Scientist: How can a small protein grip a site that mixes backbone hydrogen-bonding groups with oily and charged side chains? The target is outer membrane protein assembly factor BamE from Rhodocyclales.

Target sequence: MNRFMRLICTLASLLGIAGCDVVNMQEIKPGVTTGYEVRDRMGAPNTEWRNADGTVTWEYSRQPEGVECFMITIGSDNVVKAVEQVITPANMARIQPGWTKEQVRRLLGKQRSVETFRLKNEEVWDWKIPTEQDLASYFNVHFDINGVVLRTSKSHKVGP

Starting 63-residue minibinder: MPRLSPRGRRAYDLYQRLRREGRATYLTLYTDSDGSDDDVLPYFYDADGTISDFEEVIEEIEQ

Co-folded model of the target and the binder:
Amino acid sequence: MNRFMRLICTLASLLGIAGCDVVNMQEIKPGVTTGYEVRDRMGAPNTEWRNADGTVTWEYSRQPEGVECFMITIGSDNVVKAVEQVITPANMARIQPGWTKEQVRRLLGKQRSVETFRLKNEEVWDWKIPTEQDLASYFNVHFDINGVVLRTSKSHKVGP
Amino acid sequence: MPRLSPRGRRAYDLYQRLRREGRATYLTLYTDSDGSDDDVLPYFYDADGTISDFEEVIEEIEQ
């Protein structure tokens, strides 16, 4: 395990409930693991989503410090149906102009921050993503004043 | 450091000056998800995280 990965795991452990997500994701098995075991391993989700098919999705966002968000779907039988790390290029590419804030929140989970671009009358949500080209990197969704997606962008932080 | 467009390079050069002058601590460069640099918007943050006035900065980097 490289030094950088150990630092990430140590920082997550200092938060207490984030634990070692790599180990937990390996041990949570769709069709086998119960919701009780998910709660034992990961604690309470930051958000719970009710789905039209009667399932419930538990959101475990590692924003703002981390780059992941885990969505764990629990069937009505209290058995895990799906486990996903949702902050991915495939999911980010699904966001289209016309989407609502709720659709974006359900797709990517809790954002890292909210900024207002006063001169453009836009609200911008960002999510931390894995470092690109040695820079802290973010995926952004720009909303108009009605909370409707205008476009997406990436941003990179230069400096400390 | 990624390869920068001309606008991105001007923003980076401006940031370096402002940092040396103590007027900025970091720069955030926004690009469209399709990789276009036409809408690059640098945001300069001072030591306490206050955002600098971008309109005057944008005009400088567009020249």
């Amino acid at each position: 395990m490289n030094r950088f990965m150990r630092l990430i795991c140590t920082l997550a452990s200092l938060l207490g409930i984030a634990g070692c997500d790599v180990v937990n994701m390996q041990e949570i098995k769709p069709g086998v693991t119960t919701g009780y075991e998910v709660r034992d391993r990961m604690g309470a989700p930051n958000t719970e989503w009710r789905n039209a098919d009667g399932t419930v999705t538990w959101e475990y966002s590692r924003q703002p410090e981390g780059v992941e968000c885990f969505m764990i779907t629990i069937g009505s039988d209290n058995v895990v149906k799906a486990v996903e790390q949702v902050i991915t290029p495939a999911n980010m590419a699904r966001i289209q102009p016309g989407w609502t804030k709720e659709q974006v929140r359900r797709l990517l989970g809790k954002q890292r921050s909210v900024e207002t671009f006063r001169l453009k009358n836009e609200e911008v949500w960002d999510w931390k993503i894995p470092t690109e080209q040695d820079l802290a990197s973010y995926f952004n969704v720009h909303f108009d004043i009605n909370g409707v997606v205008l476009r997406t962008s990436k941003s990179h932080k230069v400096g400390p | 450091m990624p390869r920068l467009s001309p606008r991105g390079r001007r923003a980076y050069d401006l940031y370096q000056r402002l940092r040396r002058e103590g007027r900025a601590t970091y720069l955030t460069l926004y690009t469209d998800s399709d990789g276009s640099d036409d809408d690059v918007l640098p945001y300069f943050y001072d030591a306490d995280g206050t955002i600098s006035d971008f309109e005057e900065v944008i005009e400088e980097i567009e020249q």

Colleague: The starting binder lays its first strand alongside target residues 152–158. All residues we number above 100 are the target's, and the rest are the binder's. Every structure and binding outcome here is a computed prediction, not a measurement.

Scientist: Loop residue Pro2 touches Gln133 and Leu135. How would you classify Pro2→Thr: stronger, weaker or unchanged?

Colleague: Essentially unchanged in the prediction, so the starting design remains the incumbent, our best so far. Threonine hydrogen-bonds to the Gln133 backbone, but lost contacts with Leu135 and elsewhere may offset that.

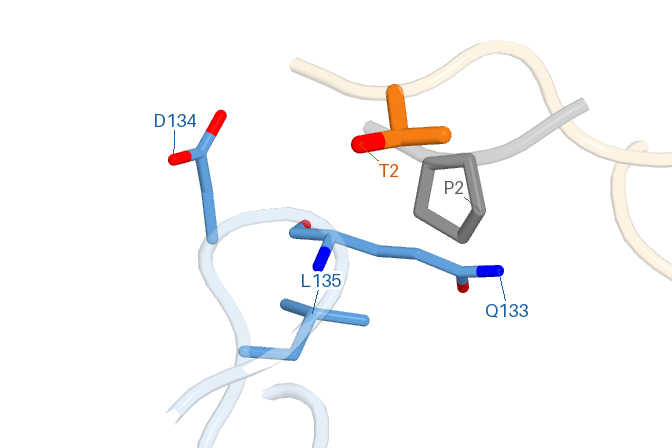
Pro2→Thr near Gln133 and Leu135, with the old side chain gray, the new one orange and target residues blue. In every panel, a dashed line is a polar contact in that particular model; the text goes by what most predictions agree on, which may be fewer bonds.

Scientist: First-strand Leu27 touches Val158 and pairs with its backbone, while loop residue Ser33 hydrogen-bonds to Thr152 and Ser153. Is the variant with Leu27→Trp and Ser33→Glu worse than the incumbent?

Colleague: Yes, predicted binding is worse. No reliable pose emerges, and neither edit can be blamed alone.

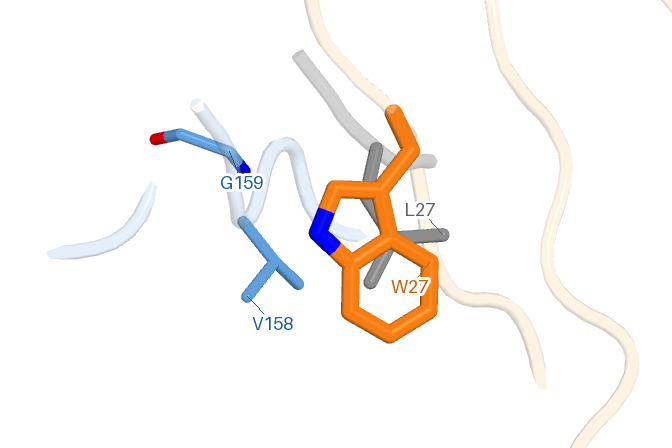
Leu27→Trp near Val158 and Gly159.

Scientist: Tyr30, on that strand, rests against Phe117, Asn140 and Ser155. Would Tyr30→Lys be an upgrade?

Colleague: No, a predicted downgrade. The binder's placement becomes uncertain, perhaps because lysine cannot replace the ring's broad surface.

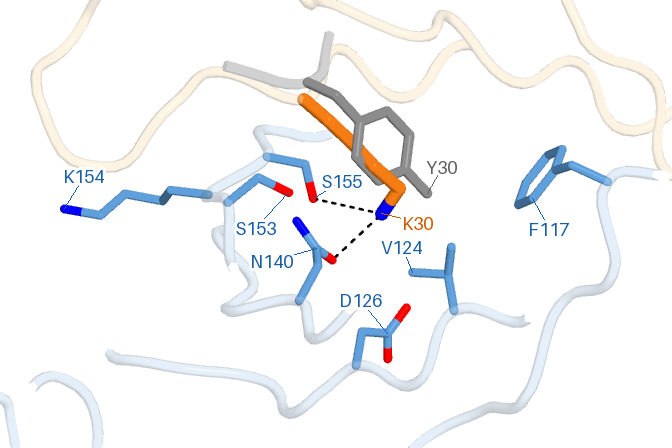
Tyr30→Lys near Phe117, Asn140 and Ser155.

Scientist: Is binding lost with Leu27→Pro, where leucine pairs with Val158?

Colleague: Yes, modelled binding declines, with no dependable pose. Proline lacks a backbone NH and probably disturbs strand pairing.

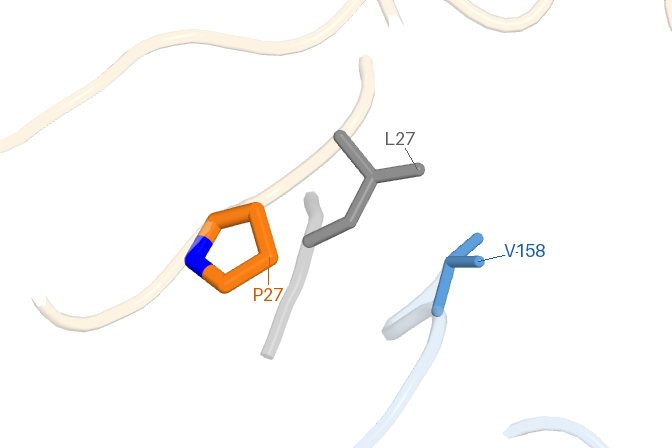
Leu27→Pro beside Val158.

Scientist: And Leu27→Arg, at the same Val158 contact: stronger, weaker or unchanged?

Colleague: Predicted weaker. The geometry is again uncertain, but a charged side chain may suit oily Val158 poorly.

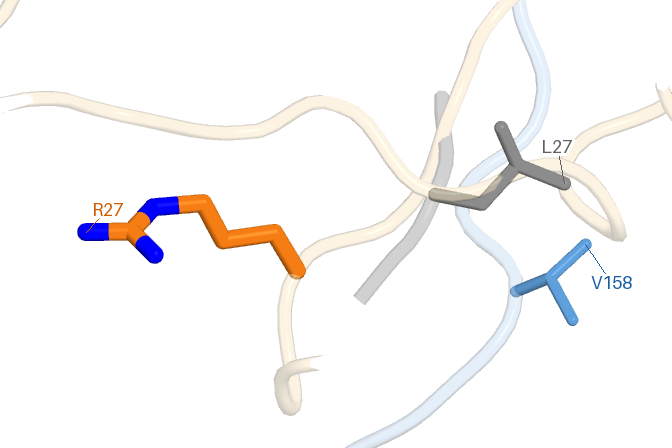
Leu27→Arg beside Val158, with the variant overlaid on the earlier design's pose.

Scientist: First-strand Tyr26 touches Lys157 and Gly159, and second-strand Leu41 touches Lys120. Is Tyr26→Ser with Leu41→Gln worse than the incumbent?

Colleague: No, it's predicted to be far better, and both edits carry forward. Ser26 still touches Lys157, Gln41 and Tyr43 hydrogen-bond to Lys120, and Glu56 replaces Glu55 against Leu119. Polar partners plausibly suit the charged tip of Lys120, though neither edit is tested alone.

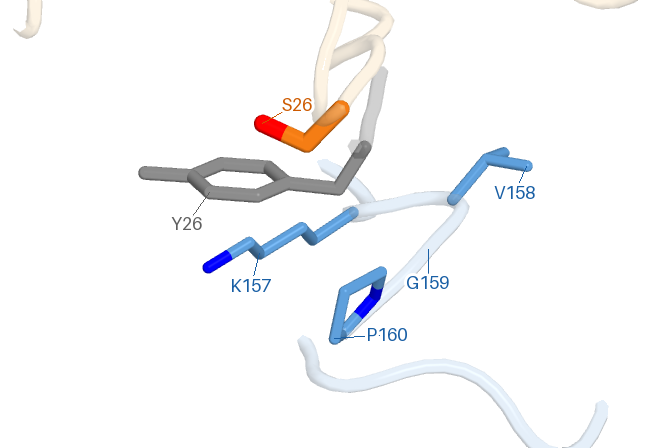
Tyr26→Ser near Lys157 and Gly159.

Scientist: First-helix Tyr15 touches Val158, and first-strand Leu29 pairs with the His156 backbone. Suppose we swap in Tyr15→Gln and Leu29→Phe. An upgrade?

Colleague: No, a large predicted downgrade, without a trustworthy pose. Lost cover over Val158 or crowding by phenylalanine could be responsible.

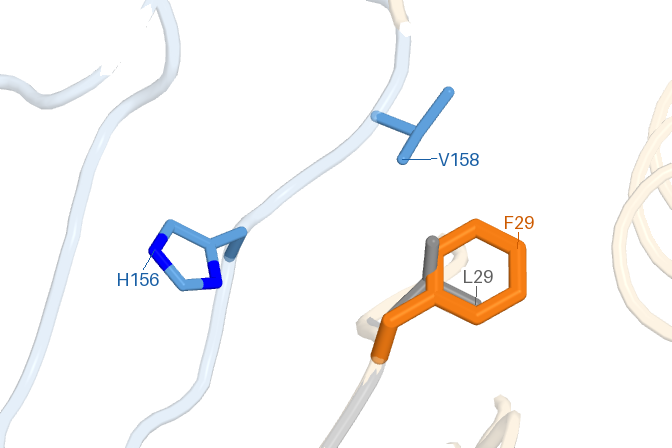
Leu29→Phe near His156 and Val158.

Scientist: Pro2 meets Gln133 and Leu135, while Ser33 bonds to Thr152 and Ser153. Is binding lost with Pro2→Tyr and Ser33→Thr?

Colleague: No, predicted binding is preserved, and the incumbent stays. Tyr2 touches Gln133, and Thr33 keeps the Thr152 hydrogen bonds, probably helped by retaining a hydroxyl. The bond to Ser153 disappears, as does Tyr43's to Lys120.

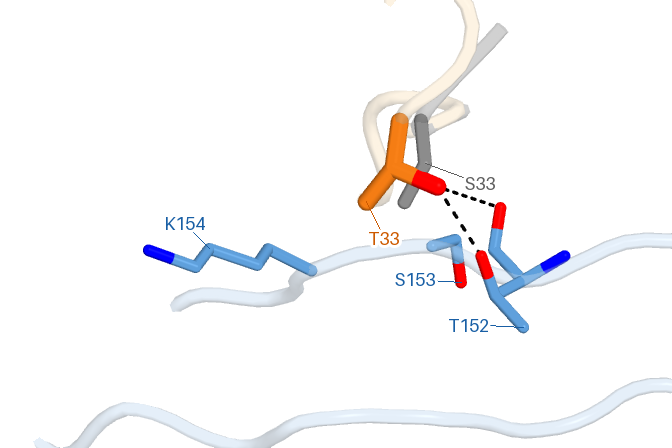
Ser33→Thr near Thr152 and Ser153.

Scientist: First-strand Thr28 grazes Ser155, His156 and Lys157, while second-helix Glu56 touches Leu119. Is Thr28→Val with Glu56→Gly stronger, weaker or unchanged?

Colleague: Predicted stronger, making this the incumbent. Val28 settles against Lys157, while Gly56 has no lasting target contact. Valine may suit lysine's hydrocarbon stem, but the two contributions cannot be separated.

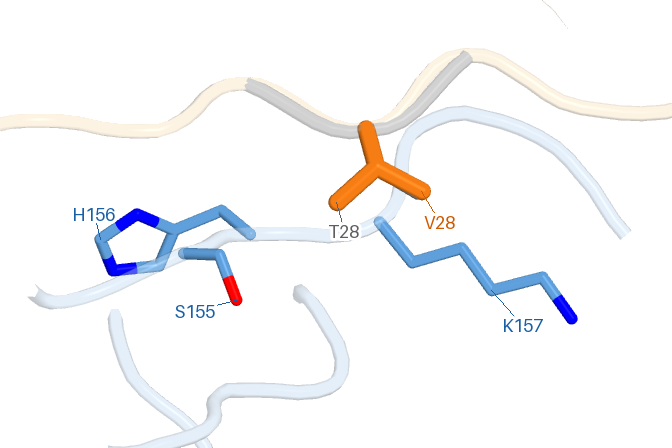
Thr28→Val near Ser155, His156 and Lys157.

Scientist: Ser26 touches Lys157, and third-strand Asp53 touches Leu119. Is the variant with Ser26→Arg and Asp53→Asn worse?

Colleague: No, computed binding is comparable, so neither edit is kept. Arg26 touches Lys157 despite their like charges, Asn53 only brushes Leu119, and Tyr43 loses its Lys120 bond. These contacts seem forgiving.

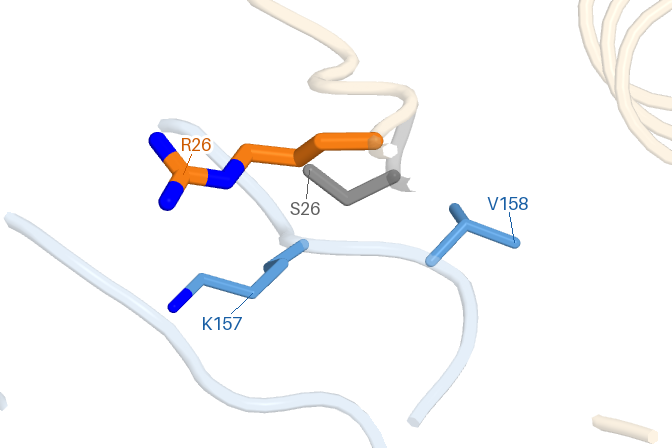
Ser26→Arg near Lys157 and Val158.

Scientist: First-strand Thr31 pairs with the Lys154 backbone. Would Thr31→Gln be an upgrade?

Colleague: No, more of a wash in the prediction, and the incumbent stays. Glutamine keeps the pairing, which probably depends little on this side chain.

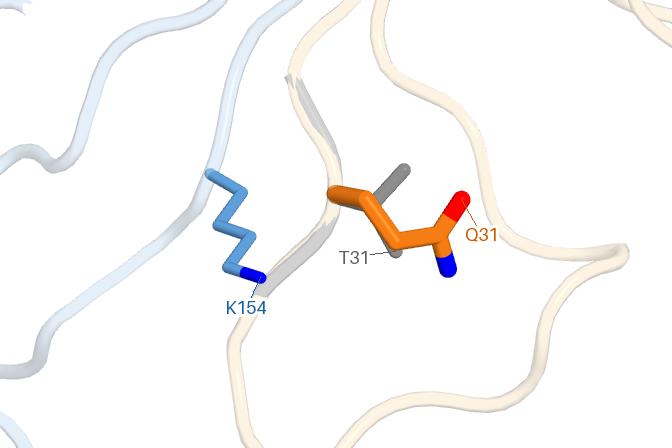
Thr31→Gln beside Lys154.

Scientist: First-strand Thr25 scarcely reaches Pro160. Is binding lost with Thr25→Val?

Colleague: No, predicted binding improves, and Val25 joins the incumbent. It only skims Val158, Gly159 and Pro160, while Ser26 gains contact with Gly159 and Tyr43 loses its Lys120 bond. The contacts don't clearly explain the gain.

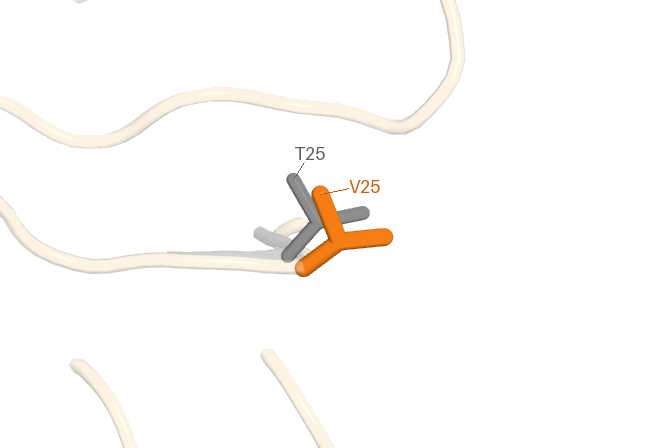
Thr25→Val, with no target residue close enough to draw.

Scientist: Leu29 pairs with His156, and Ser33 bonds to Thr152 and Ser153. Where does Leu29→Ser with Ser33→Ile fall: stronger, weaker or unchanged?

Colleague: Far weaker, by prediction. Both positions keep their backbone pairing, and Ile33 touches Phe139 and residues 152–154. However, Ser33's other hydrogen bonds vanish, along with packing by Ser26 against Gly159 and Leu27 against Val158. Losing either the hydroxyl or leucine's bulk could matter.

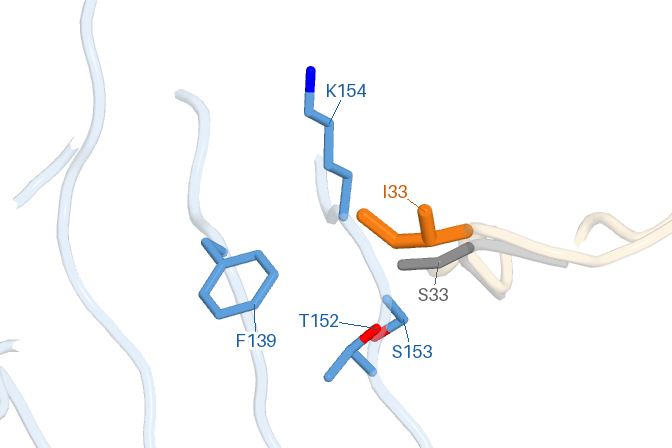
Ser33→Ile near Phe139, Thr152, Ser153 and Lys154.

Scientist: First-strand Asp32 forms a salt bridge with Arg151, and third-strand Ile51 touches Glu115 and Phe117. Is Asp32→Met with Ile51→Ala worse than the incumbent?

Colleague: Yes, far worse as modelled. Met32 touches His142 and Arg151 without pairing charges, and Ala51 merely grazes Leu119. The missing salt bridge and reduced Phe117 cover are both plausible causes.

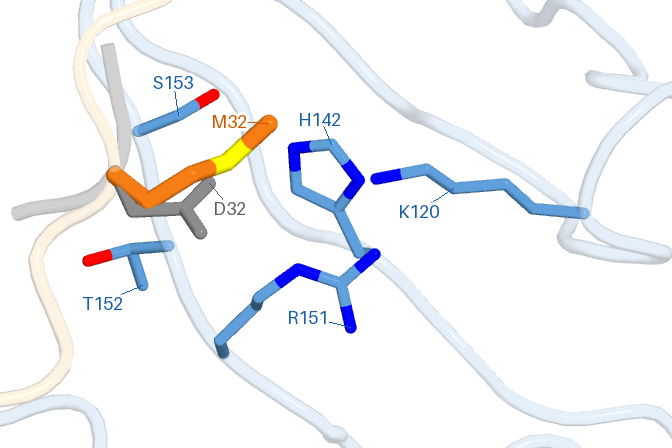
Asp32→Met near His142 and Arg151.

Scientist: Second-strand Tyr43 lies against Phe117. Would swapping in Tyr43→Glu be an upgrade?

Colleague: No, a large predicted downgrade. Glutamate hardly reaches Phe117, and Ser26 loses its contacts. A carboxylate is probably a poor substitute for a ring beside phenylalanine.

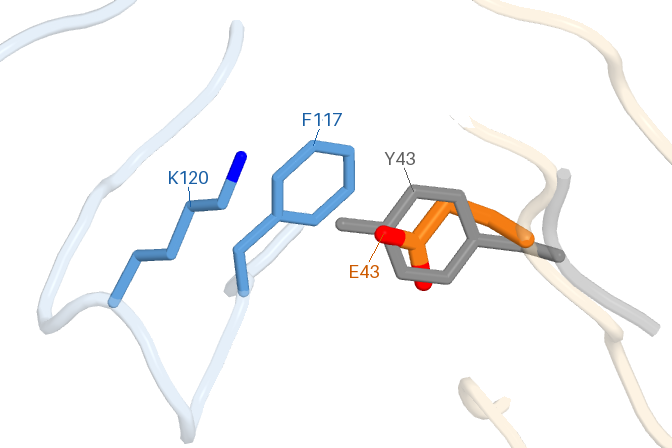
Tyr43→Glu near Phe117 and Lys120.

Scientist: Pro2 touches Gln133 and Leu135, and Leu27 pairs with Val158. Is binding lost with Pro2→Arg and Leu27→Pro?

Colleague: Yes, predicted binding declines sharply. The binder shifts, and Arg2 only brushes Gln133. Pro27 retains a backbone bond to Val158 but sits against Lys157 and Gly159. Given proline's earlier result alone, strand distortion seems a likely contributor.

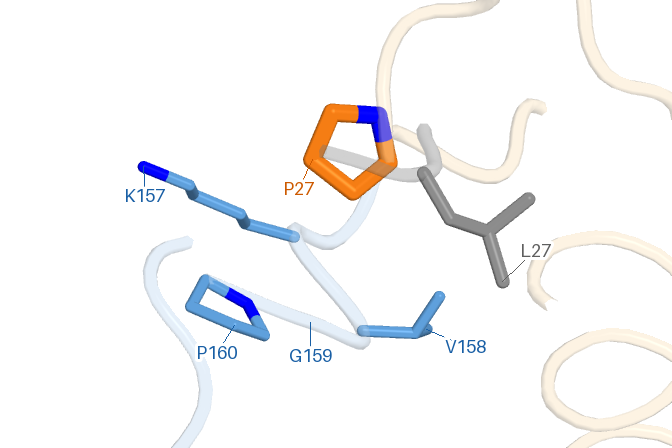
Leu27→Pro near Lys157, Val158 and Gly159.

Scientist: Tyr30 now touches Phe117, Asn140, His142 and Ser155. Is Tyr30→Val stronger, weaker or unchanged?

Colleague: Predicted weaker. Valine only skims residues 153–155, Gln41 loses its Lys120 bond, and Ser26 leaves Lys157. As with lysine here, the ring's broad surface seems to be missed.

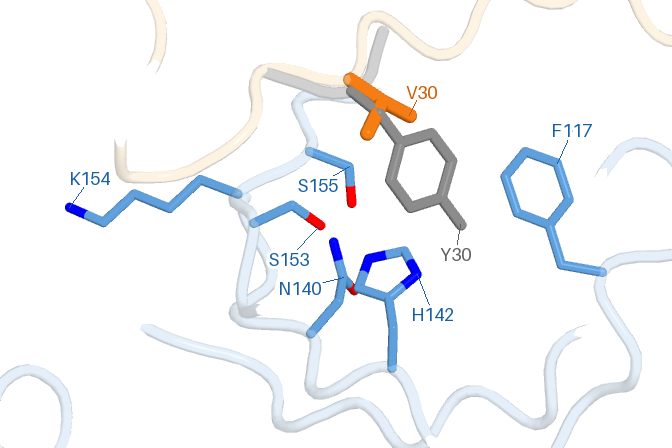
Tyr30→Val near Phe117, Asn140, His142 and Ser155.

Scientist: First-helix Tyr12 touches Val158, and second-strand Tyr45 touches Glu115. Is Tyr12→Arg with Tyr45→Trp worse than the incumbent?

Colleague: Yes, computed binding is far worse. Trp45 reaches both Glu115 and Phe117, but Arg12 makes no stable target contact and Ser26 loses its contacts. Uncovering Val158 may be costly, although tryptophan could also contribute.

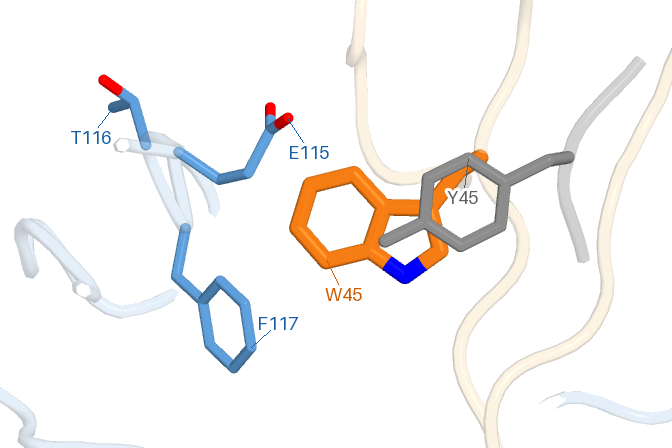
Tyr45→Trp near Glu115 and Phe117.

Scientist: Which design is best overall?

Colleague: The incumbent carrying Thr25→Val, Tyr26→Ser, Thr28→Val, Leu41→Gln and Glu56→Gly. It has a confidently modelled interface and is predicted to bind far better than the start.

Final sequence: MPRLSPRGRRAYDLYQRLRREGRAVSLVLYTDSDGSDDDVQPYFYDADGTISDFEGVIEEIEQ

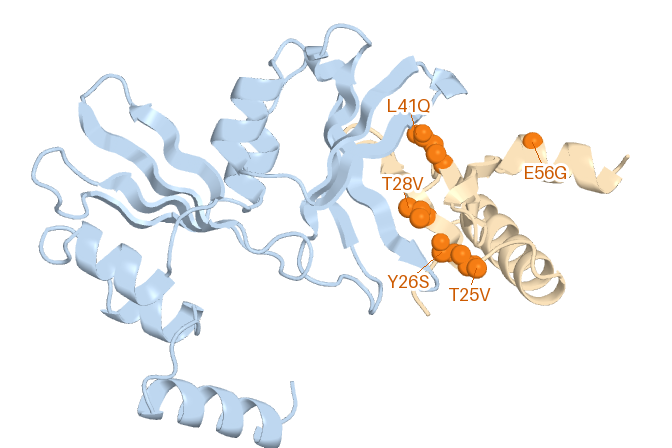
The final complex, with the target pale blue, the binder pale orange and side chains differing from the start as orange spheres.

Scientist: So what does this target want from a binder?

Colleague: The predictions favor a paired strand, with binder positions 27, 29, 31 and 33 bonding to the backbones of Val158, His156, Lys154 and Thr152. Around it, they favor aromatic and oily cover: Tyr30, Tyr43 and Ile51 over Phe117, and Leu27, Tyr12 and Tyr15 around Val158. Single edits support leucine at 27, tyrosine at 30 and 43, and valine at 25.

Paired edits suggest, less firmly, an acid at 32 for Arg151, a small hydroxyl side chain at 33 for Thr152, glutamine at 41 for Lys120, and valine at 28 against Lys157. Positions 2, 26 and 31 appear to allow some variety. To preserve predicted binding, avoid proline or arginine at 27, and avoid trading the rings against Phe117 for small or charged side chains.